# A nanobody against a Rhodococcus DUF3263 protein

Charged and greasy side chains lie side by side on the largely helical surface at issue here. A binder has to cover tryptophan, leucine and alanine without stranding the arginines and acids between them, since burying an unpaired charge is costly.

The target is a DUF3263 domain-containing protein from Rhodococcus, possibly a single domain of it: MMNSFDSAIVEFACEWLPYGTPPPEELLTQFGMTSTRYEQQLSRILDDYPSHIPLDTRRKLWLRLAERQAGLTRATASPV

The starting binder is a 112-residue nanobody: EVQLVESGGGLVQAGGSLRLSCVASGIIVSNNLMAWYRQPPGNERDWVATIYQEIILYADSVKGRFTVSRDNAKNTLYLQMNSLEPEDTATYYCWDFDTAIWGQGTLVTVSS

This is the structural model for those sequences.
């Protein structure tokens, strides 16, 4: 069973799916987290609780995380 | 039972090309979110590419050199790897997100 913190993260992530990546300001205001920390927590929740989230929603959340991972990899590889 | 079987790995010179295959059973590759990962010797698995419906994403390190595709009639996922570099040396894995099943992997070695 997901605790209330994990449930709040998932609800927040689902609310932002139609709009793109949540703004860093919202993450700090609602959770006290950086974007990197939030993405780590969301990834952990998707791994730990797959049956608590509908499959189509899990796919969309994972794709959003993968887009961020590609961006993080590009940012690290591009600037020297 | 879900199975993913990778093949097509081998030894290739830098600048060369290989096409990897992932033959699936127990799932339909066109319906699922699927990905390629690779594990360089002595390192963690790294994400390479993802395909889901019309969406294809690549890691920046392979973008422009690698192409994911699928053949729905053969229920097979492909990774076309061009302009190979020694840094591409790894065991390559096919992964099905929907079932969390991994293939056994196929080794790619790129020599200088």
């Amino acid at each position: 069973m997901m605790n209330s913190f994990d449930s709040a993260i998932v609800e927040f992530a689902c609310e932002w799916l139609p709009y793109g990546t949540p703004p860093p300001e919202e993450l700090l205001t609602q959770f006290g987290m950086t974007s990197t920390r939030y993405e780590q927590q969301l990834s952990r929740i998707l791994d730990d609780y797959p049956s608590h989230i509908p499959l189509d929603t899990r796919r969309k959340l994972w794709l959003r995380l993968a887009e961020r991972q590609a961006g993080l990899t590009r940012a690290t590889a591009s600037p020297v | 039972e879900v199975q993913l079987v990778e093949s097509g790995g081998g030894l290739v010179q830098a600048g060369g090309s290989l096409r990897l295959s992932c033959v699936a059973s127990g799932i339909i590759v066109s319906n699922n979110l699927m990905a390629w990962y690779r594990q360089p010797p002595g390192n963690e698995r790294d994400w390479v590419a993802t395909i889901y419906q019309e969406i294809i994403l690549y890691a920046d390190s392979v973008k422009g050199r690698f192409t994911v595709s699928r053949d729905n009639a053969k229920n097979t996922l492909y990774l076309q790897m061009n302009s190979l570099e020694p840094e591409d040396t790894a065991t390559y894995y096919c992964w099905d997100f929907d079932t969390a099943i991994w293939g056994q992997g196929t080794l790619v070695t790129v020599s200088s």

All structures and outcomes here come from a structural model and have not been checked by experiment. Numbering runs sequentially along each chain and follows no antibody scheme. Every swap is in the binder, and each mutant is built on and compared with the running best.

## The three binding loops

The first mutant combines Leu33Gln in CDR1 with Trp95Ile and Asp98Glu in CDR3. The starting design has no dependable pose, so the old residues have no known partners. Put simply, these swaps are predicted to make the binder stick less tightly. The mutant cannot be placed reliably either, so contacts offer no explanation.

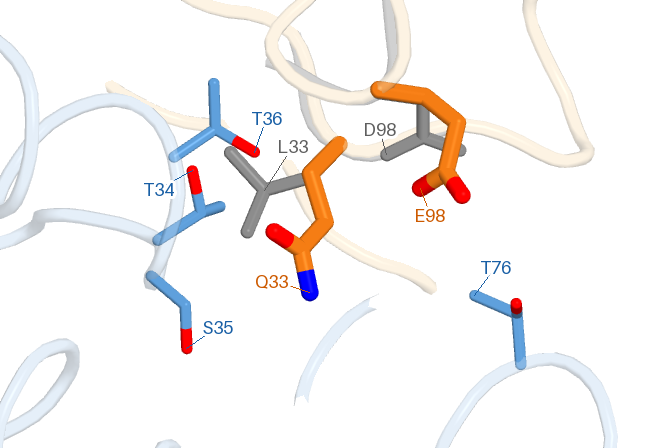
Leu33Gln and Asp98Glu with target Thr34, Ser35, Thr36 and Thr76, the old binder laid onto the new pose; in close-ups, old side chains are gray, new ones orange and target residues blue. The close-ups each come from a single predicted structure, whose polar contacts are dashed; the description keeps to bonds found in a majority of the models.

Next, Leu33Gln is tried alone, again with no known contacts for the leucine. In the model it underperforms the running best. The pose stays uncertain, though the result may mean that this position prefers a hydrocarbon to a polar amide.

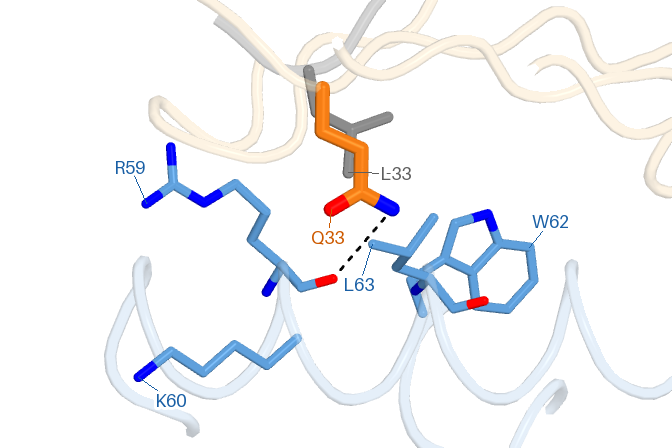
Leu33Gln with target Arg59, Lys60, Trp62 and Leu63.

Leu57Tyr in CDR2 comes with Phe97Leu in CDR3, and neither old residue has an assignable partner. The computed effect is favorable for binding, and both swaps are carried forward. A credible pose emerges: Tyr57 lies against target Ala66 and Glu67, while Leu97 packs against target Arg58, Arg59 and Trp62 and hydrogen-bonds to Arg58 through its backbone. The pair may anchor two separate loops, but this mutant cannot divide the credit.

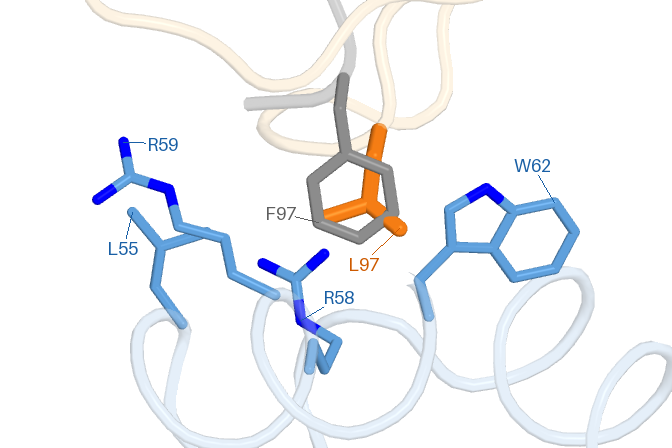
Phe97Leu with target Leu55, Arg58, Arg59 and Trp62.

## CDR2 along the target helix

Tyr52Phe removes the hydroxyl from a CDR2 residue that hydrogen-bonds to target Arg59 and rests on Arg59 and Leu63. Incorporating it is expected to leave affinity about the same, and it is not adopted. Phe52 keeps both packing partners without the hydrogen bond, suggesting that the ring does the useful work.

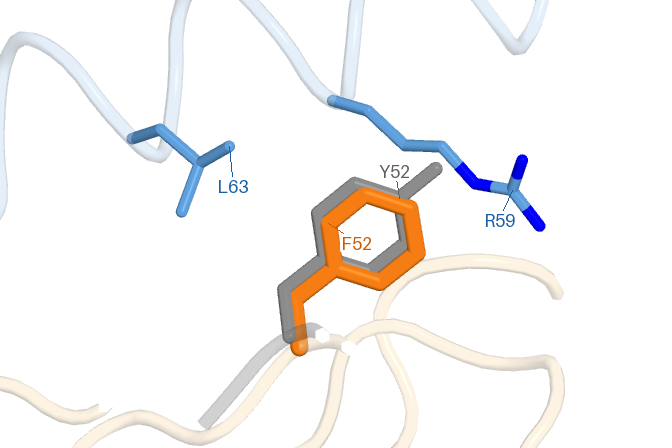
Tyr52Phe with target Arg59 and Leu63.

Tyr52Phe now joins Gln53Glu in CDR2 and Ala100Gly in CDR3. Tyr52 has the contacts just described, Gln53 has no steady partner, and Ala100 touches target Pro50. As far as predicted binding goes, the set is beneficial, and all three swaps are kept.

Phe52 still covers target Arg59 and Leu63, Glu53 makes no lasting contact, and Gly100 only grazes target Arg58. Binder Trp95 gains packing on target Asp47, while binder Ile55 loses it on Leu63 and Leu97 loses it on both arginines. These shifts do not explain the gain. Glu53 might complement the site's positive charges from a distance, but it is not tested alone.

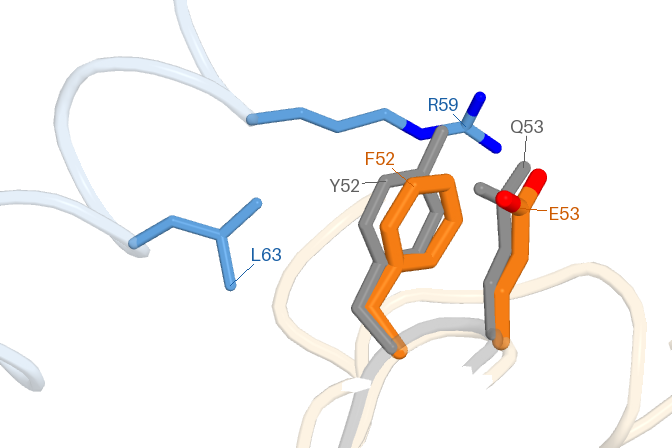
Tyr52Phe and Gln53Glu with target Arg59 and Leu63.

Tyr57Asn replaces a ring that now spans target Ala66, Glu67, Ala70 and Leu72. Put simply, the swap is predicted to make the binder stick far less tightly. No reliable pose remains, probably because a short, polar side chain cannot cover this mostly hydrophobic patch.

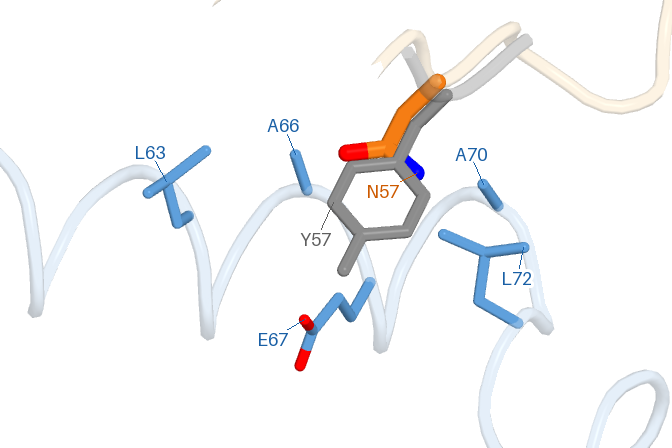
Tyr57Asn with target Leu63, Ala66, Glu67, Ala70 and Leu72.

## CDR3 from target Asp47 to Trp62

Trp95Val shrinks a residue that leans on target Asp47 and Trp62. The mutant outperforms the running best in the model and takes its place. Val95 has no steady target contact, and Tyr57 loses touch with target Ala70, but framework Trp102 gains a hydrogen bond to target Asp47. Removing one bulky indole plausibly lets another reach the carboxylate.

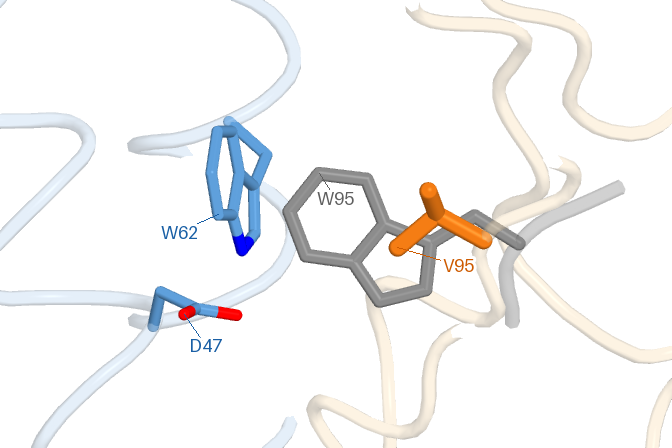
Trp95Val with target Asp47 and Trp62.

Asp98Tyr alters a residue that forms a salt bridge with target Arg59, packs against Leu55 and Arg59, and bonds to Arg58 through its backbone. The computed effect is strongly unfavorable for binding. The model can no longer place the binder with confidence. Tyrosine likely leaves the arginine without its countercharge and may also crowd the site.

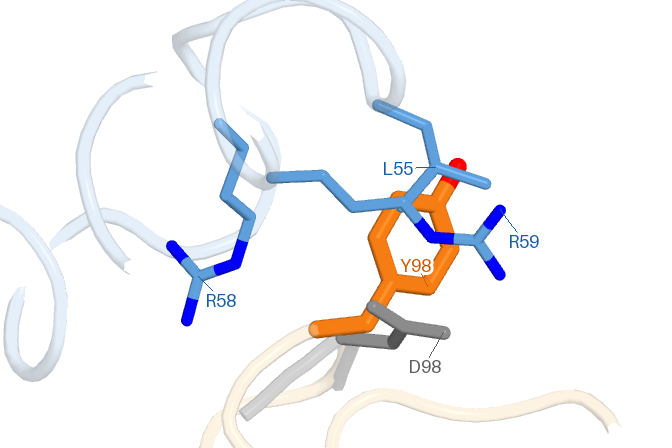
Asp98Tyr with target Leu55, Arg58 and Arg59, the mutant laid onto the earlier design's pose.

Leu97Phe restores the starting residue where leucine packs on target Trp62 and makes backbone hydrogen bonds to Arg58 and Trp62. Incorporating it is expected to reduce affinity, so leucine stays. Phe97 still meets Trp62, but both bonds disappear. The larger ring may hold the loop's backbone away from its partners.

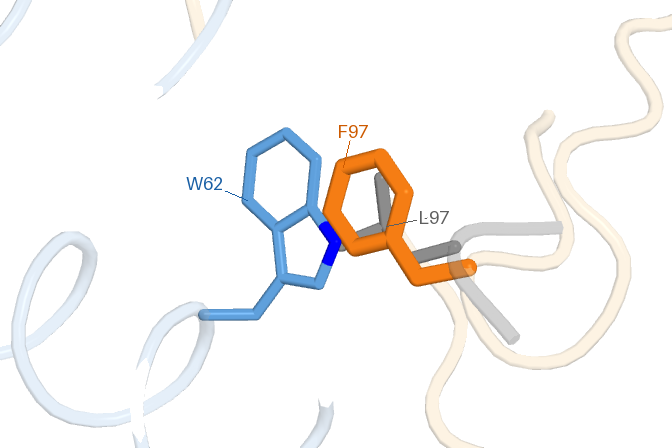
Leu97Phe with target Trp62.

Gly100Ala returns a methyl group to a position that only brushes target Asp47, Pro50 and Arg58. For predicted binding the swap is beneficial, and it is carried forward. Ala100 packs against Asp47 and Pro50, probably filling a small gap and perhaps steadying the loop. Glycine may therefore have been a passenger in the earlier triple swap, although the surroundings have since changed.

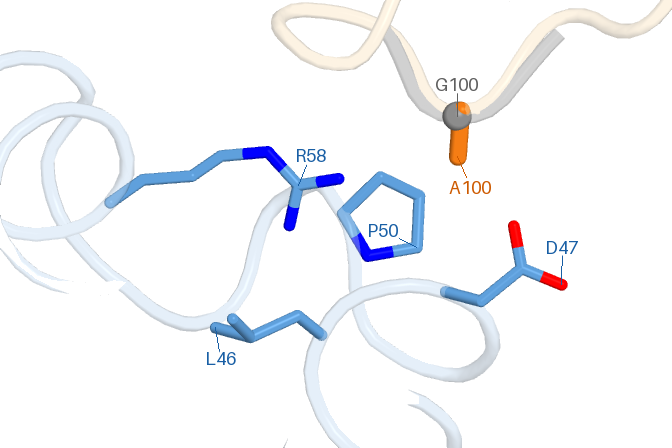
Gly100Ala with target Leu46, Asp47, Pro50 and Arg58.

## The CDR2 face from target Arg59 to Leu72

Tyr57Leu replaces a ring that packs on target Ala66, Glu67 and Leu72 and hydrogen-bonds to Glu67. Put simply, the binder is predicted to stick about as tightly as before, and tyrosine stays. Leu57 keeps the packing on Ala66 and Glu67 and gives up the rest. Set beside asparagine, this suggests that hydrophobic cover matters more here than the hydrogen bond.

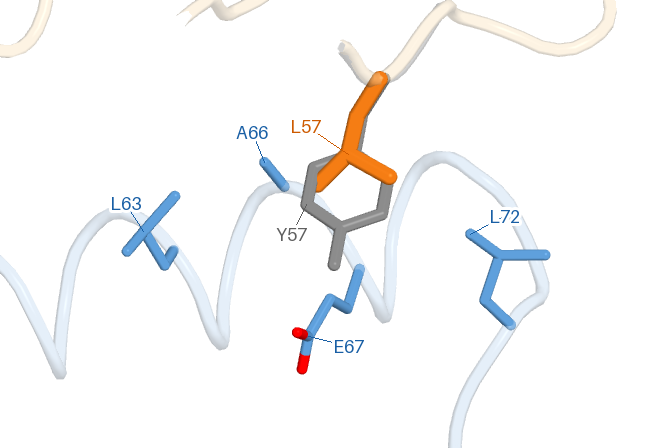
Tyr57Leu with target Leu63, Ala66, Glu67 and Leu72.

Tyr57Phe is paired with Leu97Val. Tyr57 holds the same patch, and Leu97 packs on target Trp62 with backbone bonds to Arg58 and Trp62. In the model, the pair falls far short of the running best. Phe57 keeps its packing and adds target Ala70, but loses the Glu67 bond. Val97 still touches Trp62 and bonds to Arg58, but loses the bond to Trp62. Since leucine at 57 manages without a hydroxyl, suspicion leans toward valine, whose branching next to the backbone could distort CDR3. Neither swap is isolated.

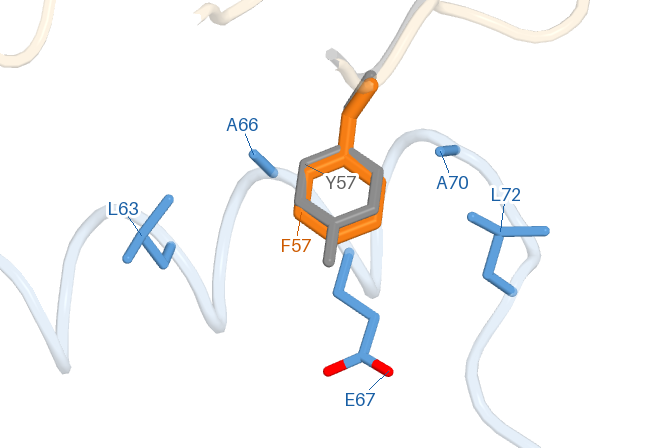
Tyr57Phe with target Leu63, Ala66, Glu67, Ala70 and Leu72.

Phe52Ile exchanges the ring lying on target Arg59 and Leu63 for a branched chain. The computed effect is unfavorable for binding. Ile52 touches only Arg59, so spanning both residues seems to take the reach of an aromatic ring.

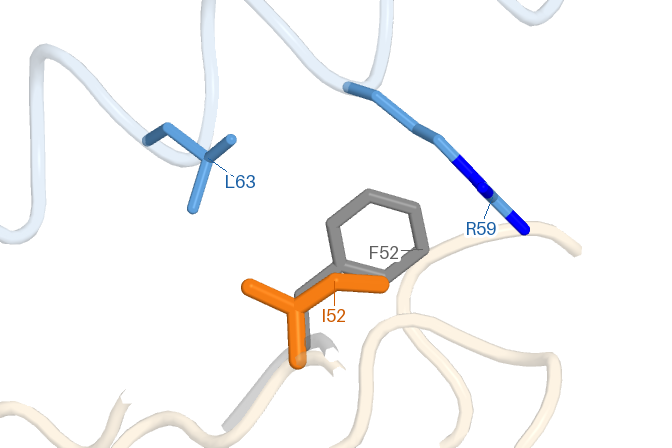
Phe52Ile with target Arg59 and Leu63.

Phe52Tyr puts the hydroxyl back on that same ring over target Arg59 and Leu63. Incorporating it is not expected to alter affinity appreciably, and phenylalanine remains. Tyr52 keeps the packing and regains the Arg59 hydrogen bond, while Tyr57 picks up target Ala70. The bond may merely replace one that the hydroxyl would make with water.

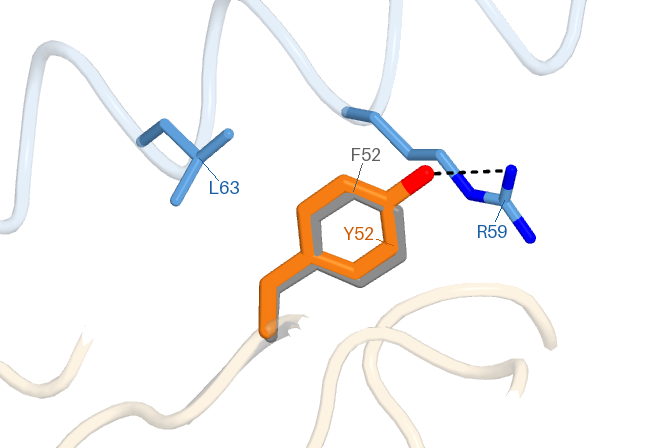
Phe52Tyr with target Arg59 and Leu63.

Thr50Ile enlarges a CDR2 residue that sits against target Ala66. As far as modelled binding goes, it is detrimental. Ile50 touches the same alanine and nothing new, while binder Leu97 loses its backbone bond to target Trp62. The extra bulk may disturb how the neighboring loop seats.

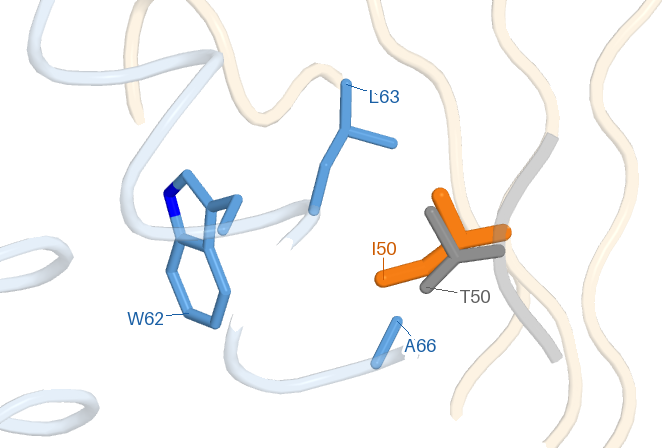
Thr50Ile with target Trp62, Leu63 and Ala66.

Tyr57Lys comes with Leu97Phe, changing both the ring over target Ala66, Glu67 and Leu72 and the leucine at target Arg58 and Trp62. Put simply, the pair is predicted to make the binder stick much less tightly. Lys57 scarcely reaches Ala66 and Glu67 and forms no salt bridge, and framework Lys63 loses its hydrogen bond to the backbone of target Ala70. Phe97 again keeps only its Trp62 packing. The drop exceeds that of Leu97Phe alone on an earlier design, so lysine probably adds a cost by uncovering the patch.

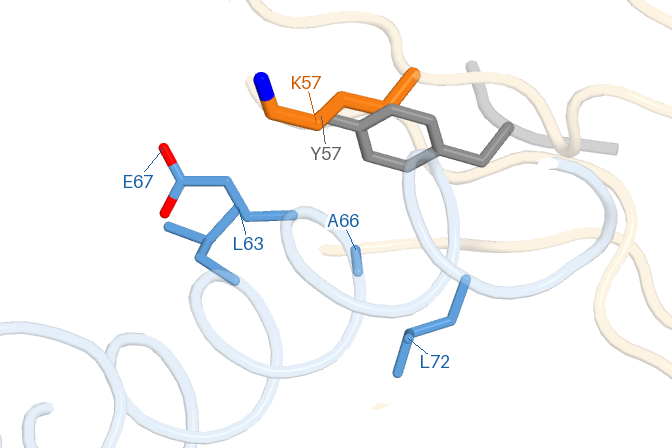
Tyr57Lys with target Leu63, Ala66, Glu67 and Leu72.

## The edge at target Asp47 and Pro50

Tyr57Phe is combined with Ala100Phe. Tyr57 packs on its usual patch and bonds to target Glu67, and Ala100 rests on target Asp47 and Pro50. The mutant's predicted standing is far below the running best. Phe57 again gains Ala70 and loses the Glu67 bond, while Phe100 spreads over target Leu46, Asp47, Pro50, Arg58 and Trp62. Yet both backbone bonds of Leu97 vanish, as does the bond from Trp102 to Asp47. The ring at 100 may wedge CDR3 out of position, though Phe57, present in both this and the valine mutant, could share the blame.

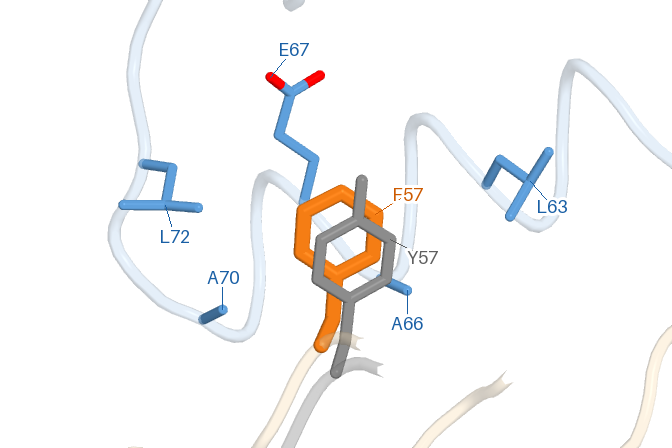
Tyr57Phe with target Leu63, Ala66, Glu67, Ala70 and Leu72.

Asn31Asp in CDR1 accompanies Ala100Arg. Asn31 makes a backbone hydrogen bond to target Arg59, and Ala100 touches target Asp47 and Pro50. The computed effect is unfavorable for binding. Asp31 keeps its bond, Arg100 keeps the packing and bonds to the Asp47 backbone, and Tyr57 gains target Ala70. Neither new charge forms a salt bridge, and the same Leu97 and Trp102 bonds are lost as with Phe100. That repetition points to bulk at 100, without clearing Asp31.

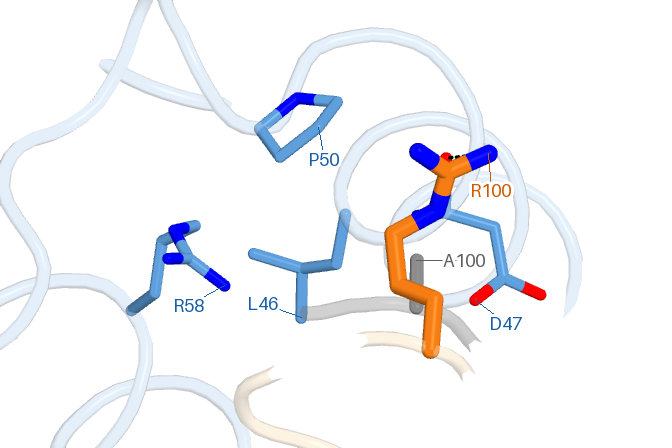
Ala100Arg with target Leu46, Asp47, Pro50 and Arg58.

Asp98Phe is paired with Ala100Glu. Asp98 touches target Leu55, bonds to Arg58 and forms the Arg59 salt bridge, while Ala100 sits on target Asp47 and Pro50. Incorporating both is expected to reduce affinity sharply. No trustworthy pose survives, as with tyrosine at 98. Losing the aspartate may be enough, though Glu100 could also repel Asp47.

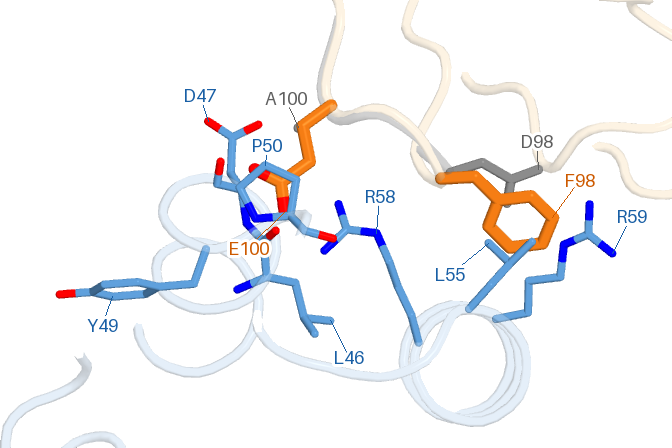
Asp98Phe and Ala100Glu with target Leu46, Asp47, Tyr49, Pro50, Leu55, Arg58 and Arg59, the mutant laid onto the earlier design's pose.

## The interface as a whole

The best design overall is the one reached with Gly100Ala: EVQLVESGGGLVQAGGSLRLSCVASGIIVSNNLMAWYRQPPGNERDWVATIFEEIIYYADSVKGRFTVSRDNAKNTLYLQMNSLEPEDTATYYCVDLDTAIWGQGTLVTVSS

It differs from the start by Tyr52Phe, Gln53Glu, Leu57Tyr, Trp95Val and Phe97Leu. It has a confident modelled interface and is predicted to bind far better.

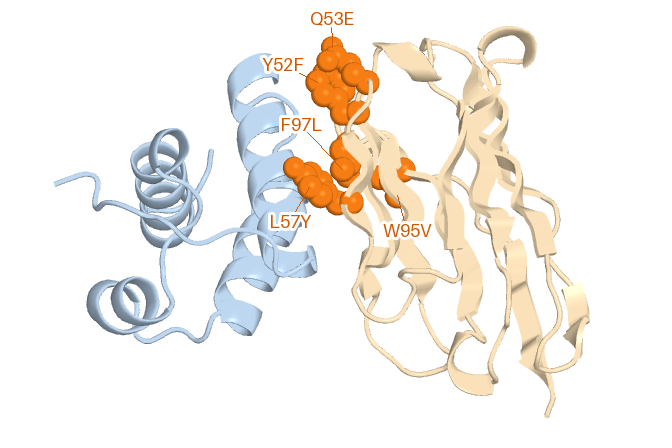
The whole final complex, target pale blue and binder pale orange, with side chains that differ from the start as orange spheres.

The predictions favor a CDR3 seated closely against target Arg58, Arg59 and Trp62. That means aspartate at binder position 98 for the salt bridge and leucine at 97, with its backbone hydrogen bonds intact. Small hydrophobic residues suit the flanks: valine at 95 and alanine at 100, with Trp102 bonded to target Asp47.

In CDR2, they favor phenylalanine or tyrosine at 52 over target Arg59 and Leu63, tyrosine or leucine at 57 over Ala66 and Glu67, and threonine over isoleucine at 50. Binder Leu33 covers target Arg59, Trp62 and Leu63, and the Asn31 backbone bonds to Arg59. From the framework, Trp47 packs on target Ala66, Gln69 and Ala70, and Lys63 bonds to Ala70; neither is varied here.

The predictions argue against aromatics at 97 or 98, glutamine at 33, asparagine at 57 and, less certainly, lysine at 57 or bulk at 100. Added contact is a poor trade on this target when it appears to cost CDR3 its backbone hydrogen bonds.